# Substitutions in a minibinder against RsmD

The target was the 16S rRNA (guanine(966)-N(2))-methyltransferase RsmD from Desulfuromonadales.

Target sequence: MVIARQEIDVRIISGTARGTRLLSPGDISVRPTPDRVREAIFSIIFSRLGPLHGCKVLDLFSGTGAMALEALSRGATRAWLVDSGEEAGRIIPTNIENCHCGDRATLIRREAPAALGRLANDAPYDLIFMDPPYGRGLIPPILAAIDQLQLLAKAGLLVAESGLTDQVPDAVGRLDCLERRRYGTTNIHLFTPTIPKGQ

Starting sequence of the 77-residue minibinder: SDNEGLTPEERAEKIAFIKDMIKIYGIAATTFFRKGVKKAANSNGSADDKEDIKKYLAYAAKYAKLYIEDKKKLAAQ

Predicted starting complex, target first:
Amino acid sequence: MVIARQEIDVRIISGTARGTRLLSPGDISVRPTPDRVREAIFSIIFSRLGPLHGCKVLDLFSGTGAMALEALSRGATRAWLVDSGEEAGRIIPTNIENCHCGDRATLIRREAPAALGRLANDAPYDLIFMDPPYGRGLIPPILAAIDQLQLLAKAGLLVAESGLTDQVPDAVGRLDCLERRRYGTTNIHLFTPTIPKGQ
Amino acid sequence: SDNEGLTPEERAEKIAFIKDMIKIYGIAATTFFRKGVKKAANSNGSADDKEDIKKYLAYAAKYAKLYIEDKKKLAAQ
Repeated sequence: MVIARQEIDVRIISGTARGTRLLSPGDISVRPTPDRVREAIFSIIFSRLGPLHGCKVLDLFSGTGAMALEALSRGATRAWLVDSGEEAGRIIPTNIENCHCGDRATLIRREAPAALGRLANDAPYDLIFMDPPYGRGLIPPILAAIDQLQLLAKAGLLVAESGLTDQVPDAVGRLDCLERRRYGTTNIHLFTPTIPKGQ
Repeated sequence: SDNEGLTPEERAEKIAFIKDMIKIYGIAATTFFRKGVKKAANSNGSADDKEDIKKYLAYAAKYAKLYIEDKKKLAAQ
């Protein structure tokens, strides 16, 4: 594949696939999240979860697969990558191959709302990423579905990316937002399950 | 109507997507409504509690409206 005018550095930062360059969409009008933002997100993940050994990862709206593949490179046991886009469907398999994690990564070529029921078969997930199209109001209803299906593990972490004007609630069902961070034009929202007192 | 240049397969995919959105909007509306009602029942009357209740019920209303809108889109197919 020829990626015209795509010299933006999307690569695995740490772990077994460190330095692997990932294929990106050829449309240069879309700016990918900088490596420094992904590094910052994974620093927070490490702070909350520690080493990723044994972790099951779910990457909704996976795009290039960068978030899931970074997690696998850092030791996650298994990842499910969800994206319905034609370009993502061509790019993600190559990125999985280049990261040498084909035995640990499953691509699901479906819209995220359609995939959630199937994903419950492999629940719970220790780490969930979601980066839906900005401005579509998709985060709250997908969080509600994740909560109802109990996809997130009790000690798990969900990382949602949004635009600056997206409204992301402080809580959705039994999921509480622990932290919000802004990186340029992107907001990051961290959710974890509420732990009832007395457990 | 779905006759605006869609193949039968494309139309089926559009309908399936609308159905999936109806489902998650319904879950969202119910989830936020229950959260608001439960918070109100357990509230100590603080300003923070009152603001949280208002926000949850506003989310519930928002997603109930989107649910209804997509039900209408589906009926028009």

All structures and binding effects described here were predicted by computation, not measured in a laboratory.

1. The first variant, I27V/T31K, altered helix 1 of the starting design, which served as the initial reference. Binder Ile27 had rested against the target's Ala144, Ala145 and Gln148, and Thr31 against Ala144 and Val172. The variant was predicted to bind the target far worse, and no reliable complex was obtained. The shorter valine may have left a gap against the target helix, but its effect could not be separated from that of the lysine.

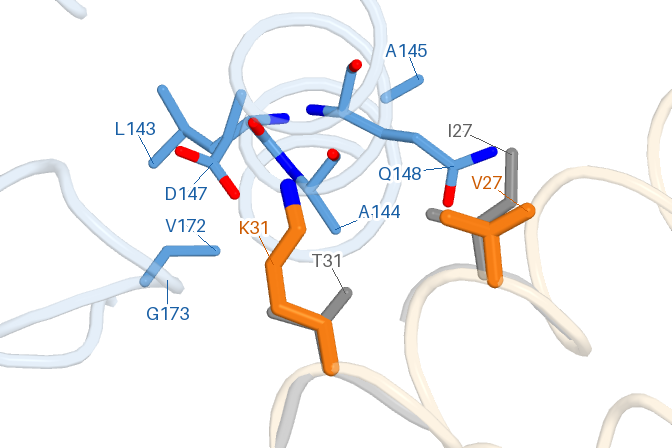
I27V/T31K superimposed on the reference pose near target Ala144, Ala145, Gln148 and Val172, with old side chains gray, new ones orange and target residues blue. Dashes in these pictures mark polar contacts in a single prediction; only those that persist from model to model count as bonds in the text.

2. F17L/T31K paired the same lysine with a replacement for binder Phe17, a helix 1 residue lying against target Glu111. The variant was expected to associate much less readily than the reference. Its position on the target was uncertain, so contacts offered no explanation. Although T31K was common to both variants so far, it had not been examined alone.

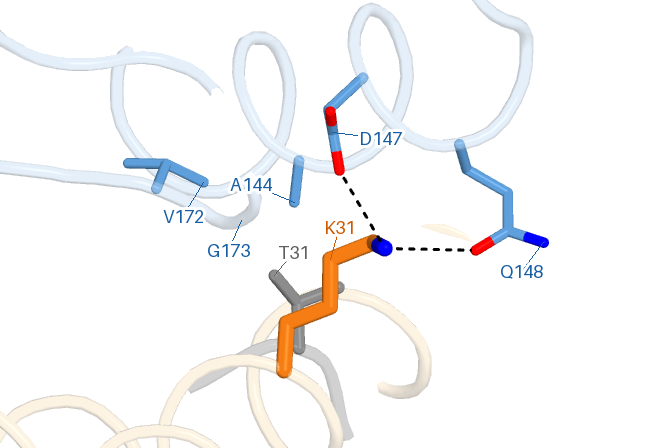
The T31K substitution near target Ala144, Asp147, Gln148 and Val172.

3. A28P/Y63E changed both binder helices. Ala28 had touched target Pro141, while Tyr63, in helix 2, covered Pro140 and Pro141 and hydrogen-bonded to the backbone of Gly137. The pair likely disfavored complex formation strongly, leaving no well-defined binding mode. Either substitution could have been responsible: proline interrupts the backbone hydrogen bonding of a helix, and glutamate puts a charge where an aromatic ring had met nonpolar surface.

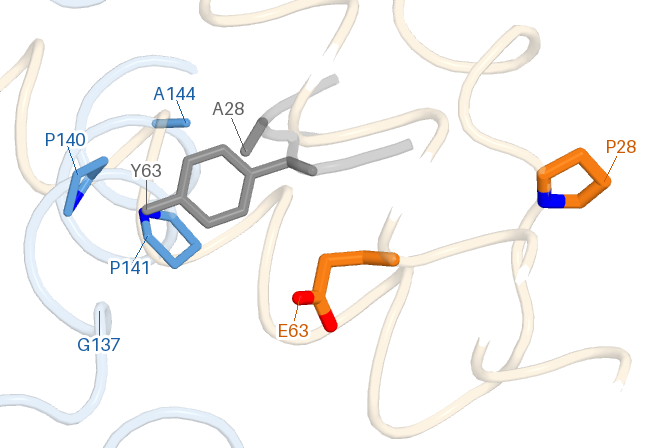
A28P/Y63E superimposed on the reference pose beside target Gly137, Pro140 and Pro141.

4. K23F/Y59F replaced binder Lys23, which had no persistent contact with the target, and Tyr59 of helix 2, which lay against target Pro169. This variant was predicted to bind better and became the reference. Phe23 also lacked a persistent contact in this model, but Phe59 reached Pro140 and Gln167 as well as Pro169. Removing the hydroxyl may have let the ring settle more fully against the prolines, although a contribution from Phe23 could not be excluded.

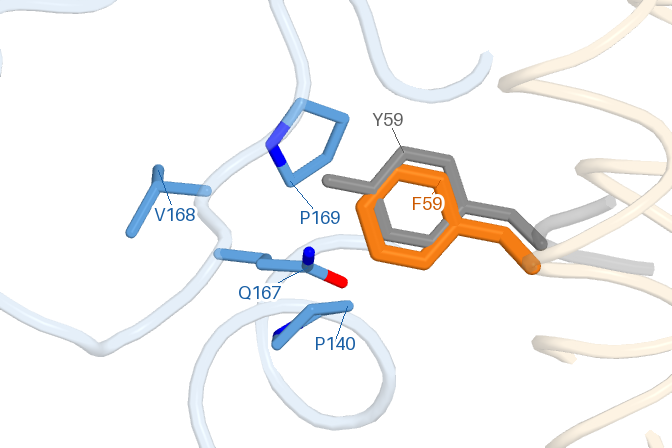
The Y59F substitution among target Pro140, Gln167 and Pro169.

5. F59K exchanged that binder ring, seated against target Pro140, Gln167 and Pro169, for a flexible, charged chain. Association was computed to be far less favorable than for the reference, and the binder could not be placed with confidence. Aromatic faces stack well against proline rings. Lysine probably could not reproduce this fit, and none of these three neighbors offered it an opposite charge.

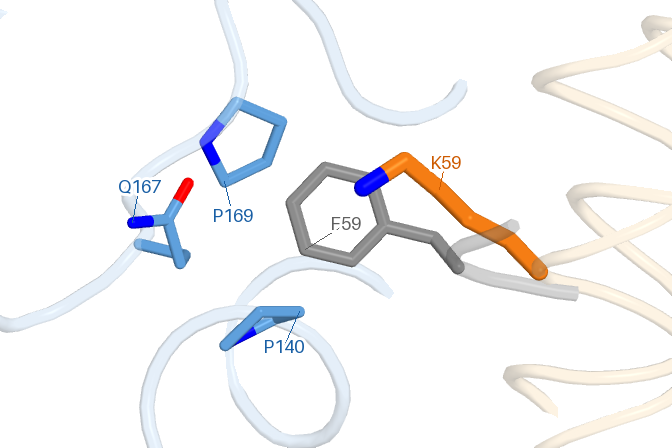
The F59K substitution near target Pro140, Gln167 and Pro169.

6. Y25V/Y63T shortened two binder tyrosines. Tyr25, in helix 1, had contacted target Pro141, and Tyr63 had supplied both proline packing and the hydrogen bond to Gly137. The substitutions likely hindered complex formation severely, and no dependable pose emerged. Valine and threonine lack the reach of tyrosine, and their β-branched side chains are less suited to helices. The loss could not be assigned to either position alone.

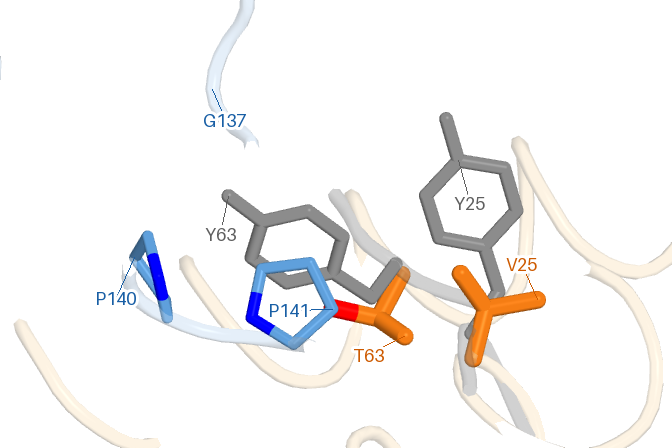
Y25V/Y63T superimposed on the reference pose near target Gly137, Pro140 and Pro141.

7. Y25K changed only binder Tyr25, the neighbor of target Pro141, and left Tyr63 in place. Predicted binding was far worse, again without a reliable arrangement of the two proteins. This variant isolated position 25 as sensitive. A plausible inference was that lysine could not replace the tyrosine against the proline or in supporting nearby binder side chains.

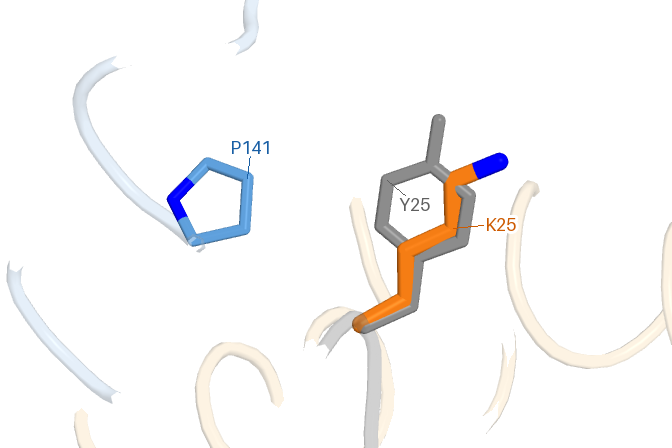
The Y25K substitution beside target Pro141.

8. M21L/F59L placed leucine in each binder helix. In the reference, Met21 touched target Pro113, and Phe59 occupied its site at Pro140, Gln167 and Pro169. The variant was expected to associate far less readily, and its docking remained unresolved. Both substitutions preserved nonpolar character, which suggested that shape mattered at one or both sites. Leucine has neither the slender flexibility of methionine nor the flat face of phenylalanine.

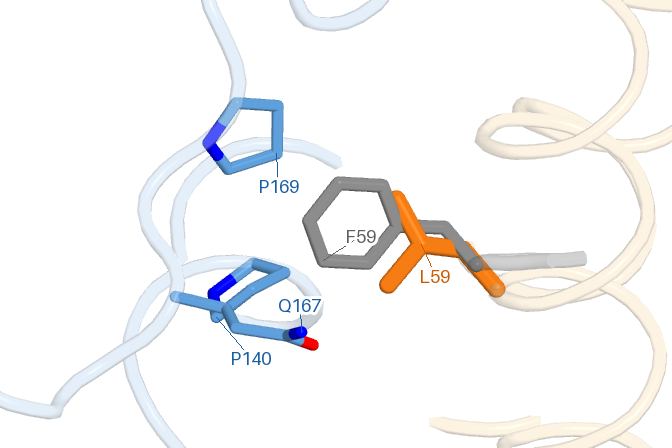
The F59L substitution near target Pro140, Gln167 and Pro169.

9. F17S put a small polar residue in place of binder Phe17, which had leaned on Glu111 in a target loop. The substitution likely favored complex formation, and the variant became the reference. Ser17 made only marginal contact with Glu111 in this model, so added packing did not explain the gain. A hydroxyl may simply have been a more compatible neighbor for the carboxylate than a bulky nonpolar group.

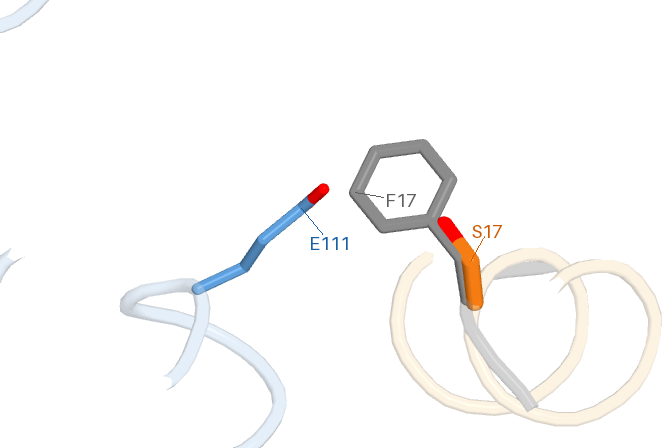
The F17S substitution beside target Glu111.

10. F59Q/K62E altered two residues of binder helix 2. Phe59 had met target Pro140, Gln167 and Pro169, whereas Lys62 only grazed Gly137. The variant was predicted to bind much worse, with no trustworthy pose. Loss of the aromatic ring was a likely cause, consistent with F59K, though the charge reversal at position 62 may also have contributed.

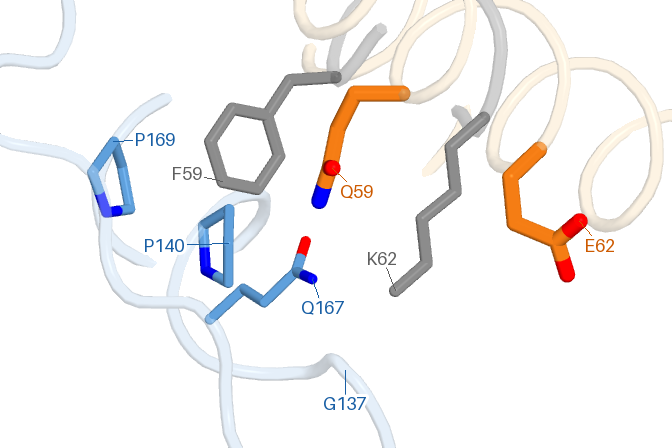
F59Q/K62E near target Gly137, Pro140, Gln167 and Pro169.

11. F32W enlarged a ring in binder helix 1 that sat among target Pro140, Pro169 and Val172. Modelled association fell far below that of the reference, and no convincing complex formed. Since tryptophan is also aromatic, the result pointed to a steric limit: the site probably had too little room for a fused double ring.

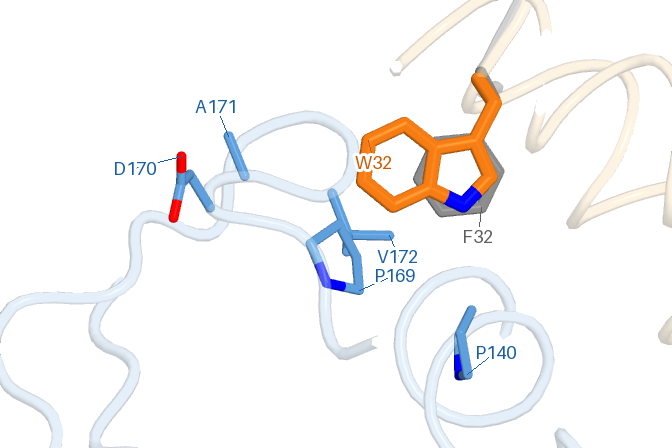
F32W superimposed on the reference pose among target Pro140, Pro169 and Val172.

12. D20A/T31K combined two substitutions in binder helix 1. Asp20 had lain against target Pro113 and Ala114, and Thr31 against Ala144 and Val172. Together they likely promoted complex formation, and both were carried into a new reference. Ala20 kept the same neighbors, perhaps benefiting from the removal of a charge beside nonpolar surface. Lys31 lay along Ala144, Asp147 and Gln148, forming a salt bridge with Asp147 and a hydrogen bond with Gln148. Elsewhere, binder Ile24 gained contact with target Ala145, and binder Lys35 recovered its starting hydrogen bond to the Gly173 backbone. Neither substitution could be credited alone, but the outcomes of variants 1 and 2 evidently reflected the accompanying substitutions or the earlier background, rather than a general intolerance of Lys31.

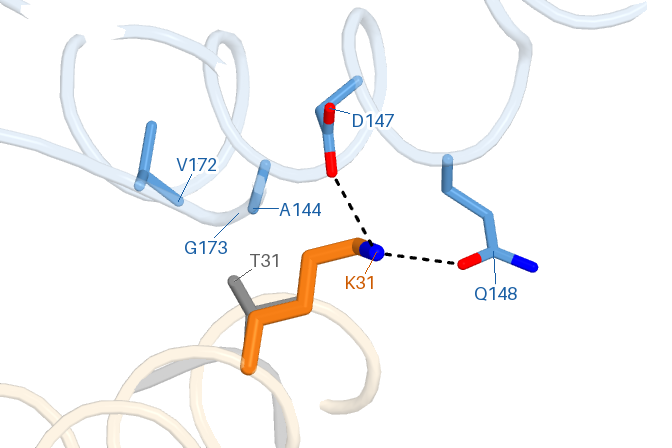
The T31K substitution alongside target Ala144, Asp147 and Gln148.

13. F32Y added a hydroxyl to the binder ring bordered by target Pro140, Pro169 and Val172. The variant was predicted to bind worse. Tyr32 retained those contacts and hydrogen-bonded to the Pro140 backbone, while binder Tyr56 gained a hydrogen bond to the backbone of target Ala171. However, Lys31 lost its packing against Asp147, and Lys35 its bond to Gly173. Accommodating the hydroxyl may have shifted the binder enough to cost more than the new bonds returned.

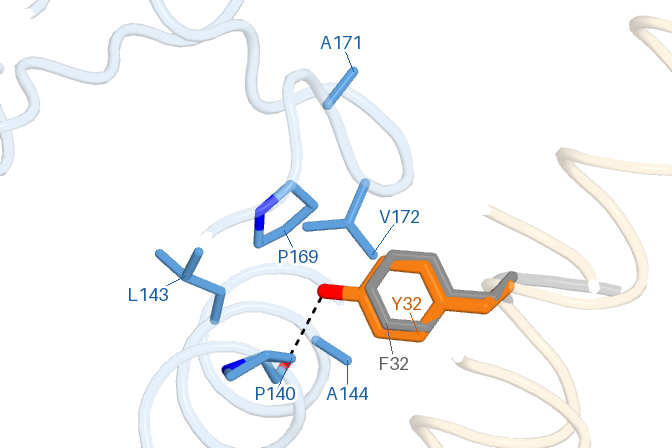
The F32Y substitution among target Pro140, Pro169, Ala171 and Val172.

14. Y25F/K31R made two conservative changes in the binder. Tyr25 had touched target Pro141, and Lys31 had joined packing on Ala144, Asp147 and Gln148 with polar bonds to the latter two. The variant was expected to associate less readily than the reference. Phe25 still contacted Pro141, and Arg31 kept the salt bridge and hydrogen bond, but the packing at position 31 disappeared, as did the bond from Lys35 to Gly173. Arginine may have fitted this surface less closely than lysine, although the missing tyrosine hydroxyl could also have mattered.

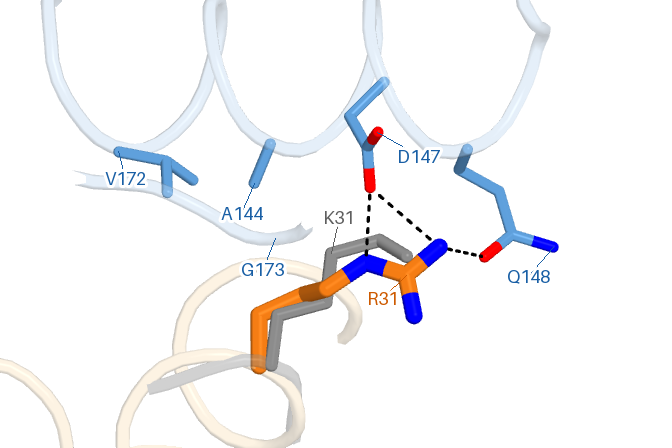
The K31R substitution near target Ala144, Asp147, Gln148 and Gly173.

15. F32W/K62S replaced binder Phe32, at target Pro140, Pro169 and Val172, together with Lys62, which lightly brushed Gly137. The pair likely disfavored complex formation to a large degree, and the binding mode was indeterminate. Tryptophan alone had behaved similarly in variant 11, so crowding at position 32 was the simplest explanation. Little could be concluded about Ser62.

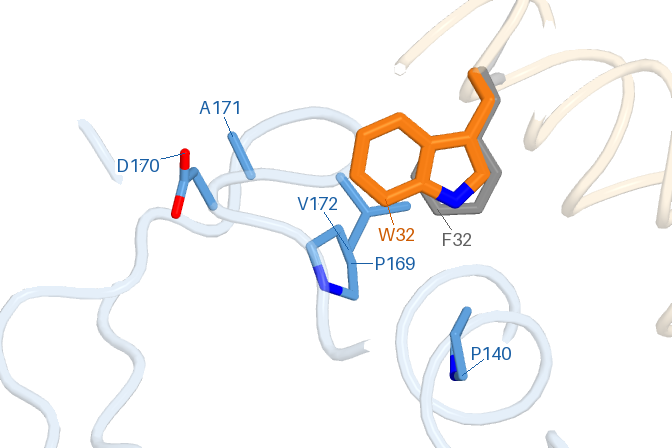
F32W superimposed on the reference pose near target Pro140, Pro169 and Val172.

16. F32H/F59H substituted histidine for two binder phenylalanines that shared target Pro140 and Pro169, with Phe32 also touching Val172 and Phe59 touching Gln167. The variant was predicted to bind far worse and adopted no clear pose. Imidazole is aromatic but smaller and more polar than a phenyl ring, so it probably covered this patch poorly at one or both positions.

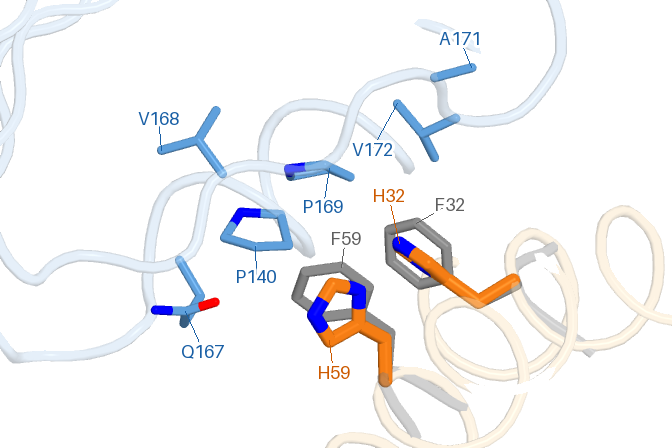
F32H/F59H superimposed on the reference pose near target Pro140, Gln167, Pro169 and Val172.

17. F23M replaced binder Phe23, which in the current reference rested against target Leu149. The variant was expected to associate about as readily as the reference, which was retained. Met23 no longer packed against Leu149 and only skimmed Pro113, suggesting that the Leu149 contact contributed little.

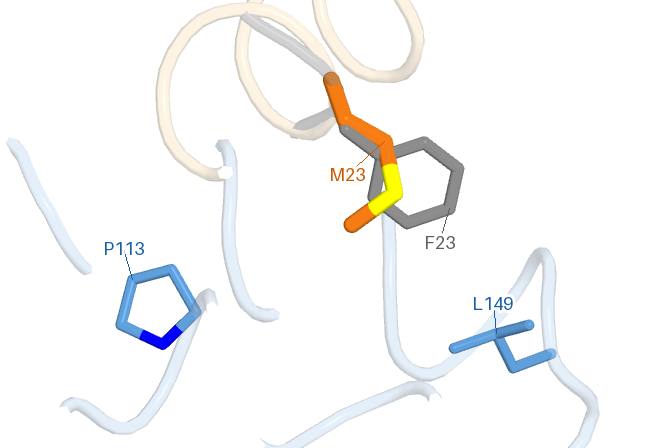
The F23M substitution near target Pro113 and Leu149.

The best design overall was variant 12, which carried F17S/D20A/K23F/T31K/Y59F relative to the start. It was predicted to bind far better than the starting design, with a confidently modelled interface in which binder Ser17 now hydrogen-bonded to target Glu111.

Final sequence: SDNEGLTPEERAEKIASIKAMIFIYGIAATKFFRKGVKKAANSNGSADDKEDIKKYLAFAAKYAKLYIEDKKKLAAQ

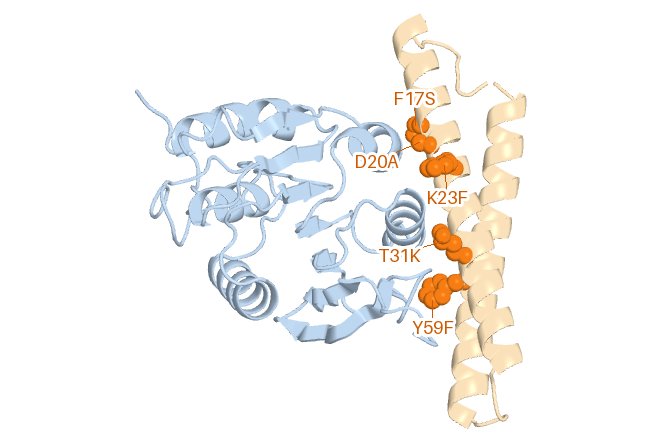
The whole final complex, with the target pale blue, the binder pale orange and side chains that differ from the start shown as orange spheres.

Taken together, the predictions favored aromatic coverage of the target's Pro140, Pro141 and Pro169. Phenylalanine was preferred at binder positions 32 and 59. Tyrosine was best retained at position 25 and at position 63, where it also bonded to the Gly137 backbone, although position 63 was changed only in pairs. Nonpolar binder residues Ala20, Met21, Ile24, Ile27 and Ala28 covered the helical target surface around Pro113, Ala114, Pro141, Ala144 and Ala145.

Around this core, the favored design placed a small polar residue at binder position 17 beside target Glu111, a lysine at 31 against Asp147 and Gln148, and a lysine at 35 within reach of the Gly173 backbone. Position 23 accepted either phenylalanine or methionine. Binder Asp52 remained close to the like charge of target Asp170, a possible repulsion that went untested.

The predictions argued most directly against lysine at binder positions 25 and 59, and against tryptophan or tyrosine at 32. Paired substitutions also counseled caution with proline within helix 1, arginine at 31, and smaller or more polar replacements for the rings covering the target prolines. Close nonpolar fit appeared to matter more than additional hydrogen bonds.